Scientist: The target is a bacterial YdhG-like domain-containing protein: MPGWKRQIGQRIDAIVTRVCPDVQKAVKWNTPLYGKEDGRFFAMYCYRNYVQLTFLRGTSLTPVPPVSSKMEGTRYVHIRENDVLDEALIADWIVQASRLPGVKL

The starting antibody Fv, with heavy (HC) and light (LC) chains each numbered sequentially, is: VH: QVQLVQSGAEVKKPGSSVKVSCKASGYTFTLYAISWVRQAPGQGLEYLGYIILNSGITNYNDKFKGRVTITADKSTSTAYMELSSLRSEDTAVYYCARLLADWYSRRPDVWGQGTMVTVSS VL: DVVMTQSPLSLPVTLGQPASISCRSSQSLVRSNGDNLLYWFQQRPGQSPRRLIYKASNRASGVPDRFSGSGSGTDFTLKISRVEAEDVGVYYCMQLLIGLATFGQGTKLEIK

Structure prediction before any mutation:
């Protein structure tokens, strides 16, 4: 994993832990998953050219994350090497997502 | 009818602080951000920072070197901007604005009426 | 820091004639998805700024279709096809930030 992707992943993980201290973390399919007792709400995956943030109920967030998915309700964010990381928005999305019903995976 | 109504004009001495209020109505306060922008007389717009009301998370323009503090009171739907260690070049109209954010666009969409802050000895 | 430079800074125009305002950024504002993170605002005399154009070319809700935006990368243009009396004011370009937003100096549009 290239250093910039690792750094992004570490920053996002720290945000999730800070705003959701009771979050349940797991790794499935080489993918960090974040959840609570009723299911998952957030995930990350490293692609070659970007880090993907997955909001499993993304269509219910304000604002709606930009990248659509074939999975109903799911939305993504793609973070590329030179993108400015809007940590405040990401933190707010994670707070919103943690309050929605979880998704069983 | 989204509205942002700001507190009245202020005259301050150098070295003091000012706190400007911005009362929001017509929408769910905690679902958006409030940003602050200033405009010196005869000059352009300068961004100060914002607060995300749901989480209380702030982001500030480093130019101000920690002199700016943005806060909010959810119970009164009011945001505040405090600028400390005032100098004469801080003389400006200060605007609050509701921040309409998507991932690639973070822009003010509804603006307050402005608050004139005059710093003079 | 991304520096935004507008020209002209003063623009006298005859009613009913077109107007054109240029904005140049010190860095490319185009993103990998093709979006240009460039925005235009209008400030009428004695009023707060209002939104005009987002992402270089999209009119905001309630903005008359005589306003249009174009450009990509570092060079952007705001056009008014037929200037009306209510168009008097100062026009600002703004970049969506690498960091926080920065604005151009403004272009004062006046009726001759």
């Amino acid at each position: 994993m290239p250093g910039w992707k690792r750094q992004i992943g570490q920053r996002i993980d720290a945000i999730v832990t800070r705003v959701c201290p009771d979050v349940q973390k797991a790794v499935k399919w080489n993918t960090p998953l974040y959840g609570k007792e009723d299911g998952r709400f957030f995930a990350m995956y490293c692609y070659r050219n970007y880090v993907q943030l997955t909001f499993l109920r993304g269509t219910s967030l304000t604002p709606v994350p930009p990248v659509s998915s074939k999975m109903e309700g799911t939305r993504y964010v793609h973070i590329r090497e030179n993108d400015v990381l809007d940590e405040a928005l990401i933190a707010d999305w994670i707070v919103q997502a943690s309050r929605l019903p979880g998704v069983k995976l | 009818q989204v509205q942002l109504v700001q507190s009245g004009a202020e005259v301050k001495k150098p070295g003091s602080s000012v706190k400007v209020s911005c009362k929001a109505s017509g929408y769910t306060f905690t679902l958006y951000a409030i940003s602050w922008v200033r405009q010196a007389p005869g000059q352009g717009l300068e961004y100060l920072g914002y607060i995300i009301l749901n989480s209380g998370i702030t982001n500030y323009n480093d130019k101000f070197k920690g002199r700016v503090t943005i806060t909010a009171d959810k119970s009164t739907s009011t945001a505040y901007m405090e600028l400390s260690s005032l100098r004469s070049e801080d003389t400006a109209v200060y605007y609050c604005a509701r921040l309409l954010a998507d991932w690639y666009s973070r822009r003010p969409d509804v603006w307050g009426q402005g608050t004139m802050v005059t710093v003079s000895s | 820091d991304v520096v935004m430079t507008q020209s002209p800074l003063s623009l006298p125009v005859t009613l009913g004639q077109p107007a054109s305002i240029s904005c140049r950024s010190s860095q490319s504002l185009v993103r990998s998805n093709g979006d240009n993170l460039l925005y235009w605002f209008q400030q009428r005399p004695g009023q707060s700024p209002r939104r005009l154009i987002y992402k270089a070319s999209n009119r905001a809700s309630g903005v008359p279709d005589r306003f249009s935006g174009s450009g990509s990368g570092t060079d952007f243009t705001l056009k008014i096809s037929r200037v009306e009396a209510e168009d008097v004011g100062v026009y600002y370009c703004m970049q969506l930030l690498i960091g926080l937003a920065t604005f151009g100096q403004g272009t004062k549009l006046e009726i001759k």

Colleague: Every structure and effect described here comes from a computed prediction of the interface, not from measurement.

Scientist: The first trial pairs HC A101V in CDR-H3 with LC G99V in CDR-L3. The alanine only grazes target P63, and the glycine target V84. What happens?

Colleague: Predicted binding is greatly improved, and this becomes the parent sequence. HC V101 packs against target L89, while LC V99 has no lasting contact. Hydrogen bonding to target D92 shifts from HC N54 to HC S55. Covering the leucine plausibly helps, though neither substitution is tested alone.

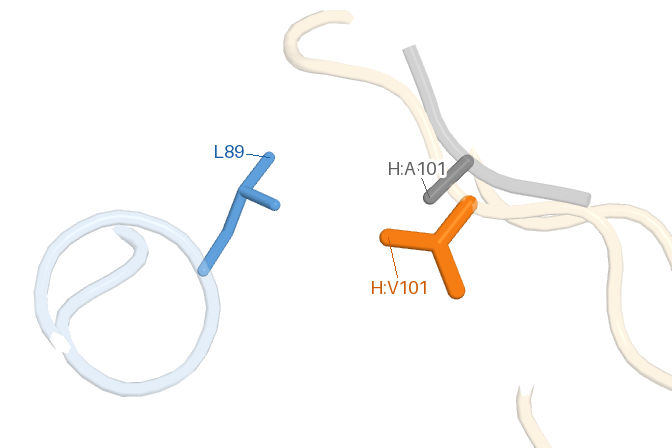
HC A101V beside target L89, with the old side chain gray, the new one orange and the target blue. Only one of the repeated predictions is pictured each time, with dashes for its possible hydrogen bonds; the description keeps to bonds found in a majority of the models.

Scientist: HC L31 in CDR-H1 rests on target T62, and HC I57 in CDR-H2 on target A88, A91 and D92. What about L31D with I57L?

Colleague: Predicted affinity is lower. D31 still reaches T62, but L57 keeps only A91. Isoleucine's branching may fit this helix better, although the new charge could also contribute.

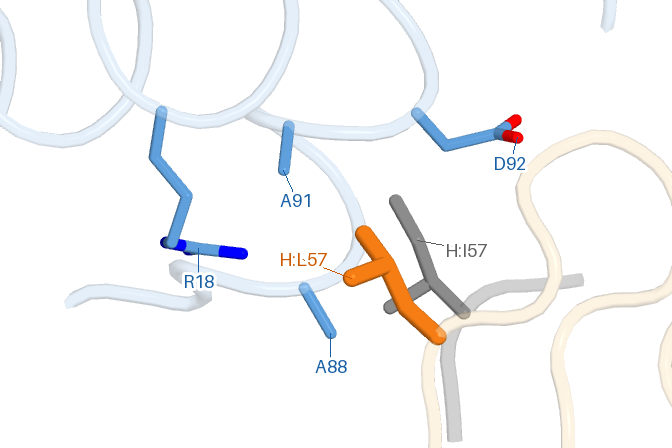
HC I57L with target R18, A88, A91 and D92.

Scientist: HC W103 in CDR-H3 touches target P66, V77, I79, D86, I90 and W93. How does W103M fare?

Colleague: The modelled interaction gets much weaker, and the antibody cannot be placed reliably. A thin, flexible methionine probably cannot fill the largely hydrophobic pocket that the broad indole ring occupies.

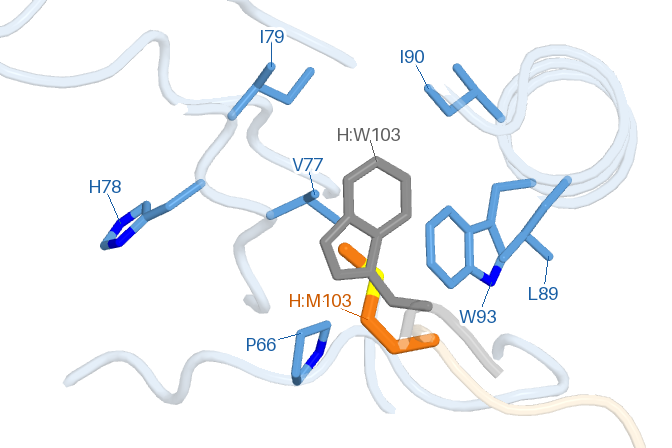
HC W103M among target P66, V77, I79, I90 and W93.

Scientist: Its neighbor HC D102 only brushes target P63, D86 and L89. What does D102G do?

Colleague: Predicted binding is essentially unchanged, so the parent sequence keeps aspartate. Glycine still skims P63 and L89, and HC S55 loses its backbone hydrogen bond to target D92. The carboxylate at 102 seems to add little.

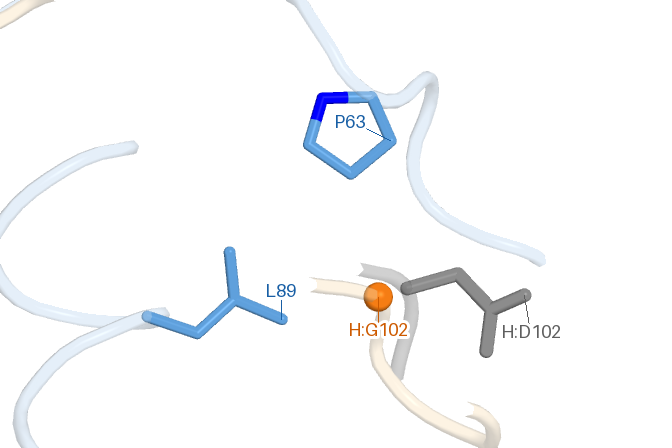
HC D102G near target P63 and L89.

Scientist: In CDR-H2, HC Y50 lightly touches target D86 and A88. HC S55 hydrogen-bonds to target D92 through backbone and side chain, and packs against D92 and V95. What of Y50R with S55N?

Colleague: They are predicted to weaken binding sharply, leaving no dependable pose. Asparagine may be too long for serine's bonding geometry, or arginine may fit poorly beside A88. This trial cannot separate the two.

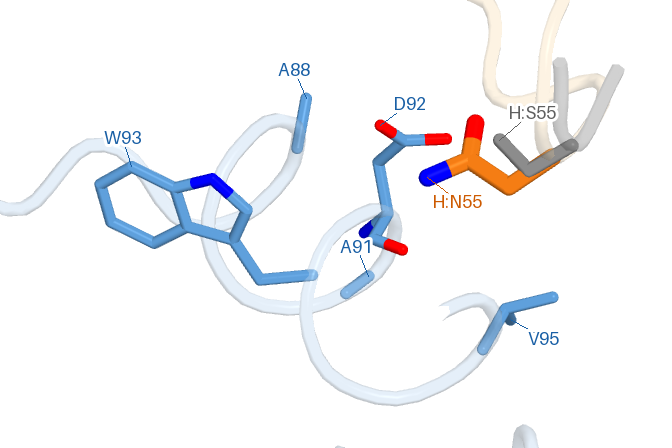
HC S55N laid onto the parent's pose, with target A91, D92 and V95.

Scientist: HC V101 sits against target L89. What if it grows by one carbon, with V101I?

Colleague: Predicted affinity is higher, and I101 joins the parent sequence. It packs against the same leucine, and HC N54 regains its hydrogen bond to target D92. The longer aliphatic side chain probably covers L89 more fully.

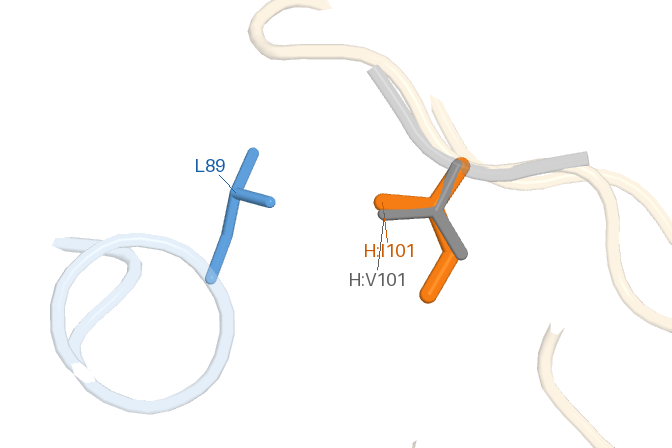
HC V101I beside target L89.

Scientist: HC W103 now touches target L89 along with its earlier partners. And W103P?

Colleague: Predicted binding is greatly reduced, with no trustworthy placement. Proline removes the indole and constrains the loop backbone. Taken with the methionine result, this suggests the pocket needs a large, flat side chain.

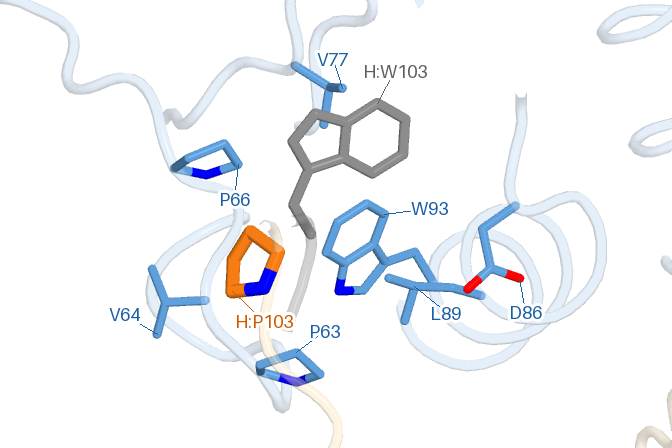
HC W103P with target P66, V77, L89 and W93.

Scientist: Another trial combines HC L31P and D102P. The leucine contacts target T62, while the aspartate hardly reaches target P63 and L89. What follows?

Colleague: The modelled interaction gets far weaker, and the complex is too uncertain to read contacts from. Since glycine is tolerated at 102, backbone distortion by either proline seems likelier than a need for the carboxylate.

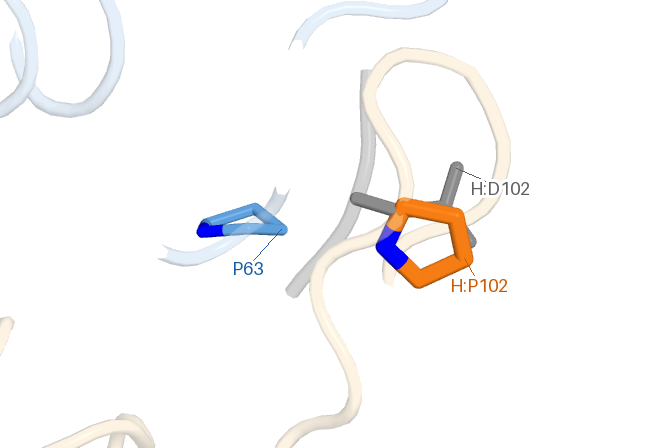
HC D102P near target P63.

Scientist: HC P108 in CDR-H3 has no persistent contact with the target. What does P108L give?

Colleague: It is predicted to strengthen binding and is carried forward. L108 makes no stable contact either, but HC D102 now packs against target P63 and LC L97 against target V84, while HC N54 loses its bond to target D92. The effect looks indirect, perhaps because replacing proline lets the loops settle differently.

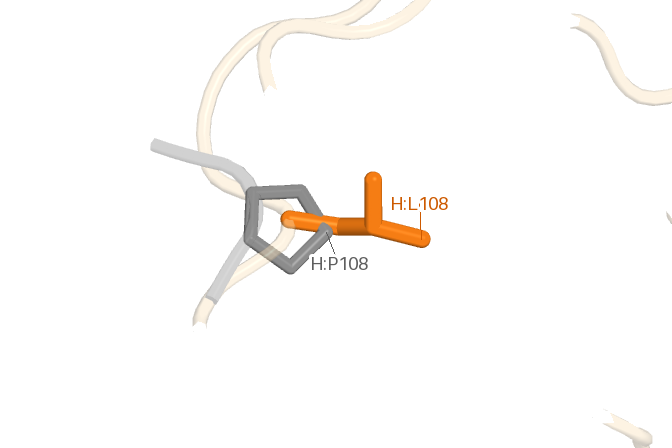
HC P108L, with no target residue close enough to draw.

Scientist: HC R106, in the same loop, forms a salt bridge with target D86. How about R106Y?

Colleague: Predicted affinity is much lower. Tyrosine hydrogen-bonds to D86 and packs against it, but the salt bridge is gone, as is the packing of HC D102 against target P63. A neutral donor apparently cannot replace the positive charge.

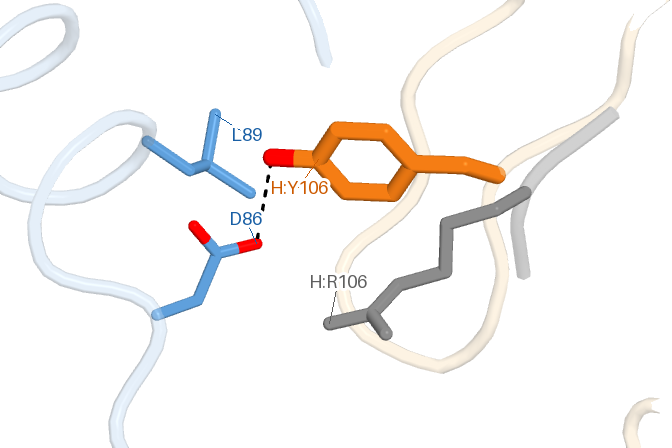
HC R106Y with target D86 and L89.

Scientist: HC Y104 in CDR-H3 lies against target P66, and LC L97 in CDR-L3 against target V84. What happens with HC Y104F and LC L97V?

Colleague: Predicted binding is reduced. Both keep their partners, but HC W103 loses contact with target D86, and LC R31 loses a hydrogen bond to the V84 backbone. Trimming either side chain may shift its neighbors.

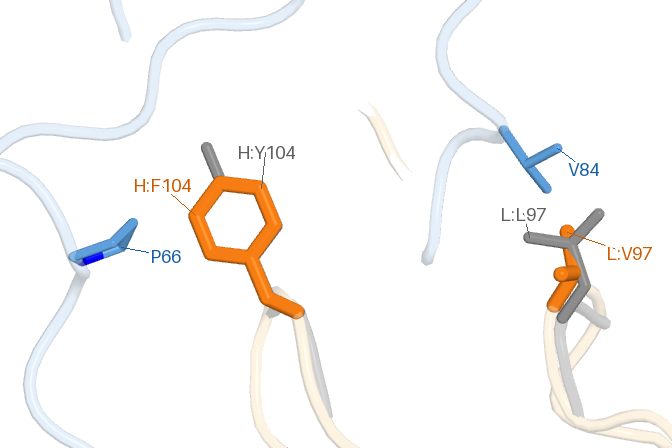
LC L97V and HC Y104F with target P66 and V84.

Scientist: HC S55 still hydrogen-bonds to target D92 and touches V95. What does S55D do alone?

Colleague: It is predicted to weaken binding severely, and no reliable pose emerges. The substitution would put a carboxylate in place of a hydroxyl beside acidic D92, so repulsion is a likely cause.

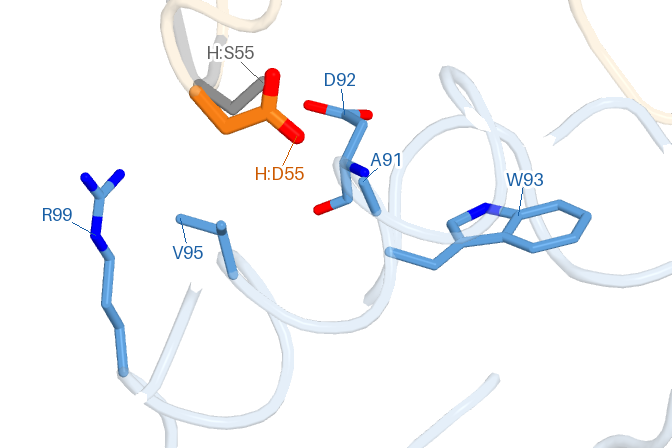
HC S55D laid onto the parent's pose, with target D92, V95 and R99.

Scientist: Next to that serine, HC N54 packs against target Q96. What about N54K together with S55T?

Colleague: The modelled interaction gets stronger, and both enter the parent sequence. K54 touches target T62 as well as Q96. T55 retains the serine's hydrogen bonds and packing, and also reaches Q96. Lysine's length or threonine's extra methyl could be responsible.

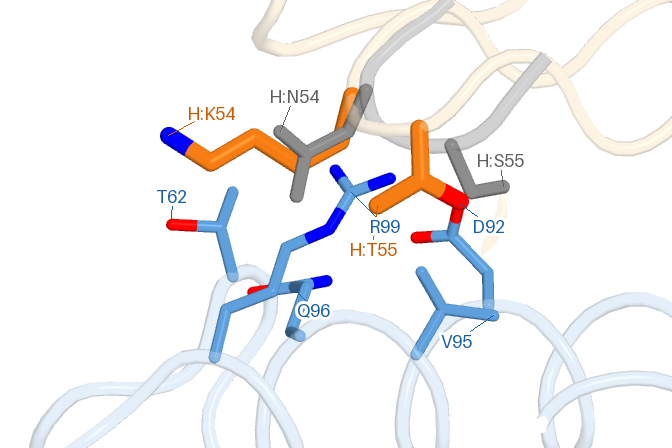
HC N54K and S55T with target T62, D92, V95 and Q96.

Scientist: With HC T55 against target D92, V95 and Q96, and HC D102 against target P63, how do T55Y and D102M fare?

Colleague: Predicted affinity is far lower, without a credible bound arrangement. Tyrosine is probably too bulky so close to the helix, although a contribution from the methionine cannot be excluded.

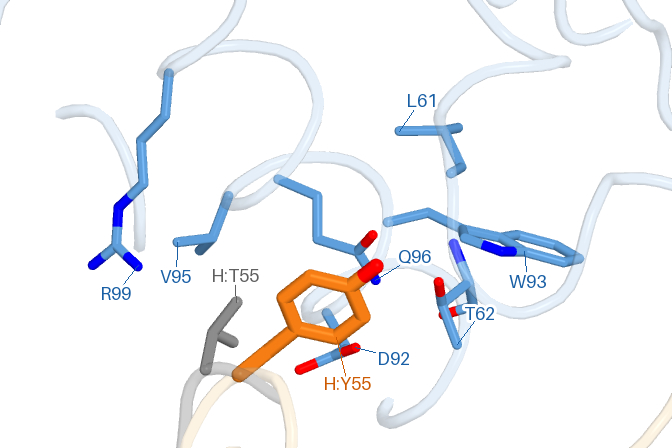
HC T55Y laid onto the parent's pose, with target D92, V95, Q96 and R99.

Scientist: HC T55V swaps the hydroxyl that bonds to target D92 for a methyl. What is the effect?

Colleague: The modelled interaction gets weaker. Valine preserves the backbone hydrogen bond and the packing against target D92, V95 and Q96, but loses the side-chain bond. The shapes are so similar that the hydroxyl itself appears to matter.

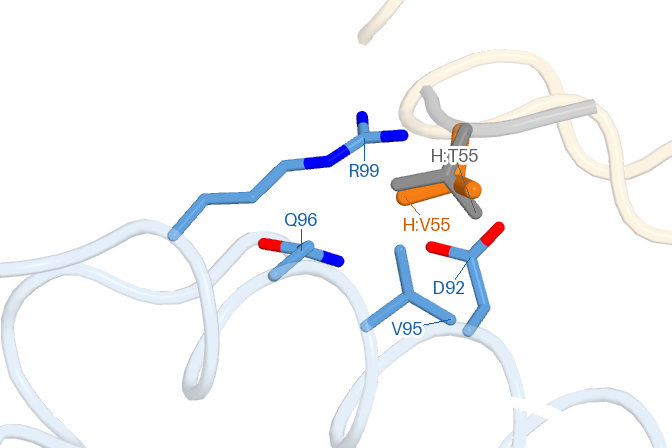
HC T55V with target D92, V95, Q96 and R99.

Scientist: LC I98 in CDR-L3 makes only glancing contact with target V84. And I98L?

Colleague: Predicted binding is reduced, even though leucine packs against target V84 and L85. The contacts do not explain this result.

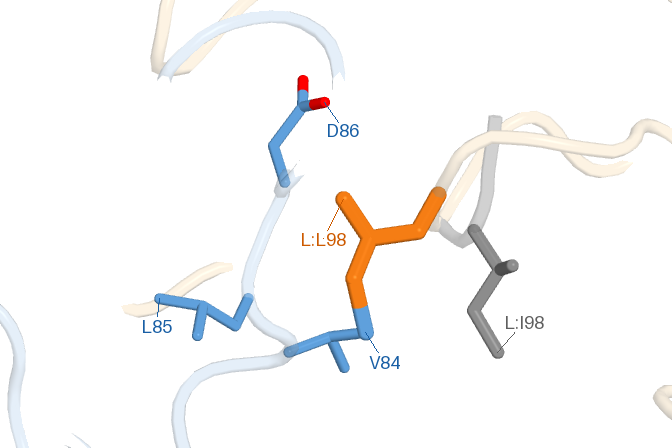
LC I98L near target V84, L85 and D86.

Scientist: In CDR-H2, HC I52 and I57 both rest on target A88 and D92, with I57 also on A91. What do I52V and I57V do together?

Colleague: They are predicted to weaken binding greatly, and the antibody's position becomes uncertain. Each valine is one carbon smaller, which may leave gaps against the helix's small alanines. Either substitution or both could be the cause.

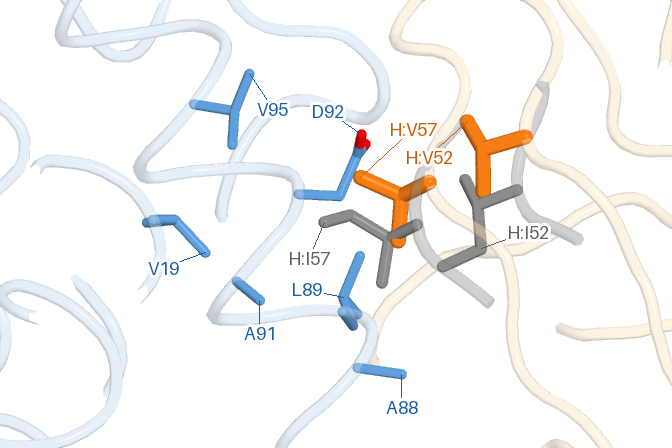
HC I52V and I57V with target A88, A91 and D92.

Scientist: Which design comes out best overall?

Colleague: The one carrying HC N54K, S55T, A101I and P108L with LC G99V. Its predicted affinity is much higher than the starting design's, and its interface is modelled with confidence. Its sequence is: VH: QVQLVQSGAEVKKPGSSVKVSCKASGYTFTLYAISWVRQAPGQGLEYLGYIILKTGITNYNDKFKGRVTITADKSTSTAYMELSSLRSEDTAVYYCARLLIDWYSRRLDVWGQGTMVTVSS VL: DVVMTQSPLSLPVTLGQPASISCRSSQSLVRSNGDNLLYWFQQRPGQSPRRLIYKASNRASGVPDRFSGSGSGTDFTLKISRVEAEDVGVYYCMQLLIVLATFGQGTKLEIK

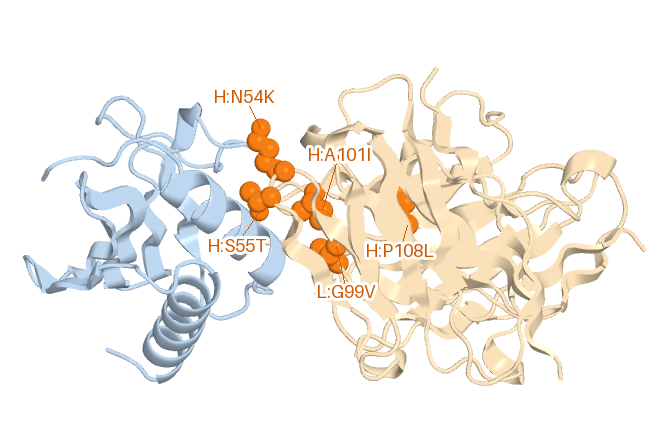
The whole final complex, with the target pale blue, the binder pale orange and side chains that differ from the start as orange spheres.

Scientist: So what does this target want from a binder?

Colleague: In CDR-H3, the predictions favor tryptophan at HC 103 for the pocket lined by target P66, V77, I79, I90 and W93, and arginine at HC 106 to pair with target D86. Isoleucine at HC 101 suits target L89, and leucine is preferred to proline at HC 108, apparently indirectly.

Along the target helix, they favor a small hydroxyl-bearing residue at HC 55 for D92, with the best result from threonine alongside HC K54. Paired substitutions also support keeping HC I52 and I57, and less directly HC Y50, HC Y104 and LC L97.

They argue against shrinking HC 103, neutralizing HC 106, putting an acid at HC 55 or using leucine at LC 98. Bulk at HC 55 and prolines at HC 31 and 102 also look unfavorable, though that evidence comes only from combined substitutions.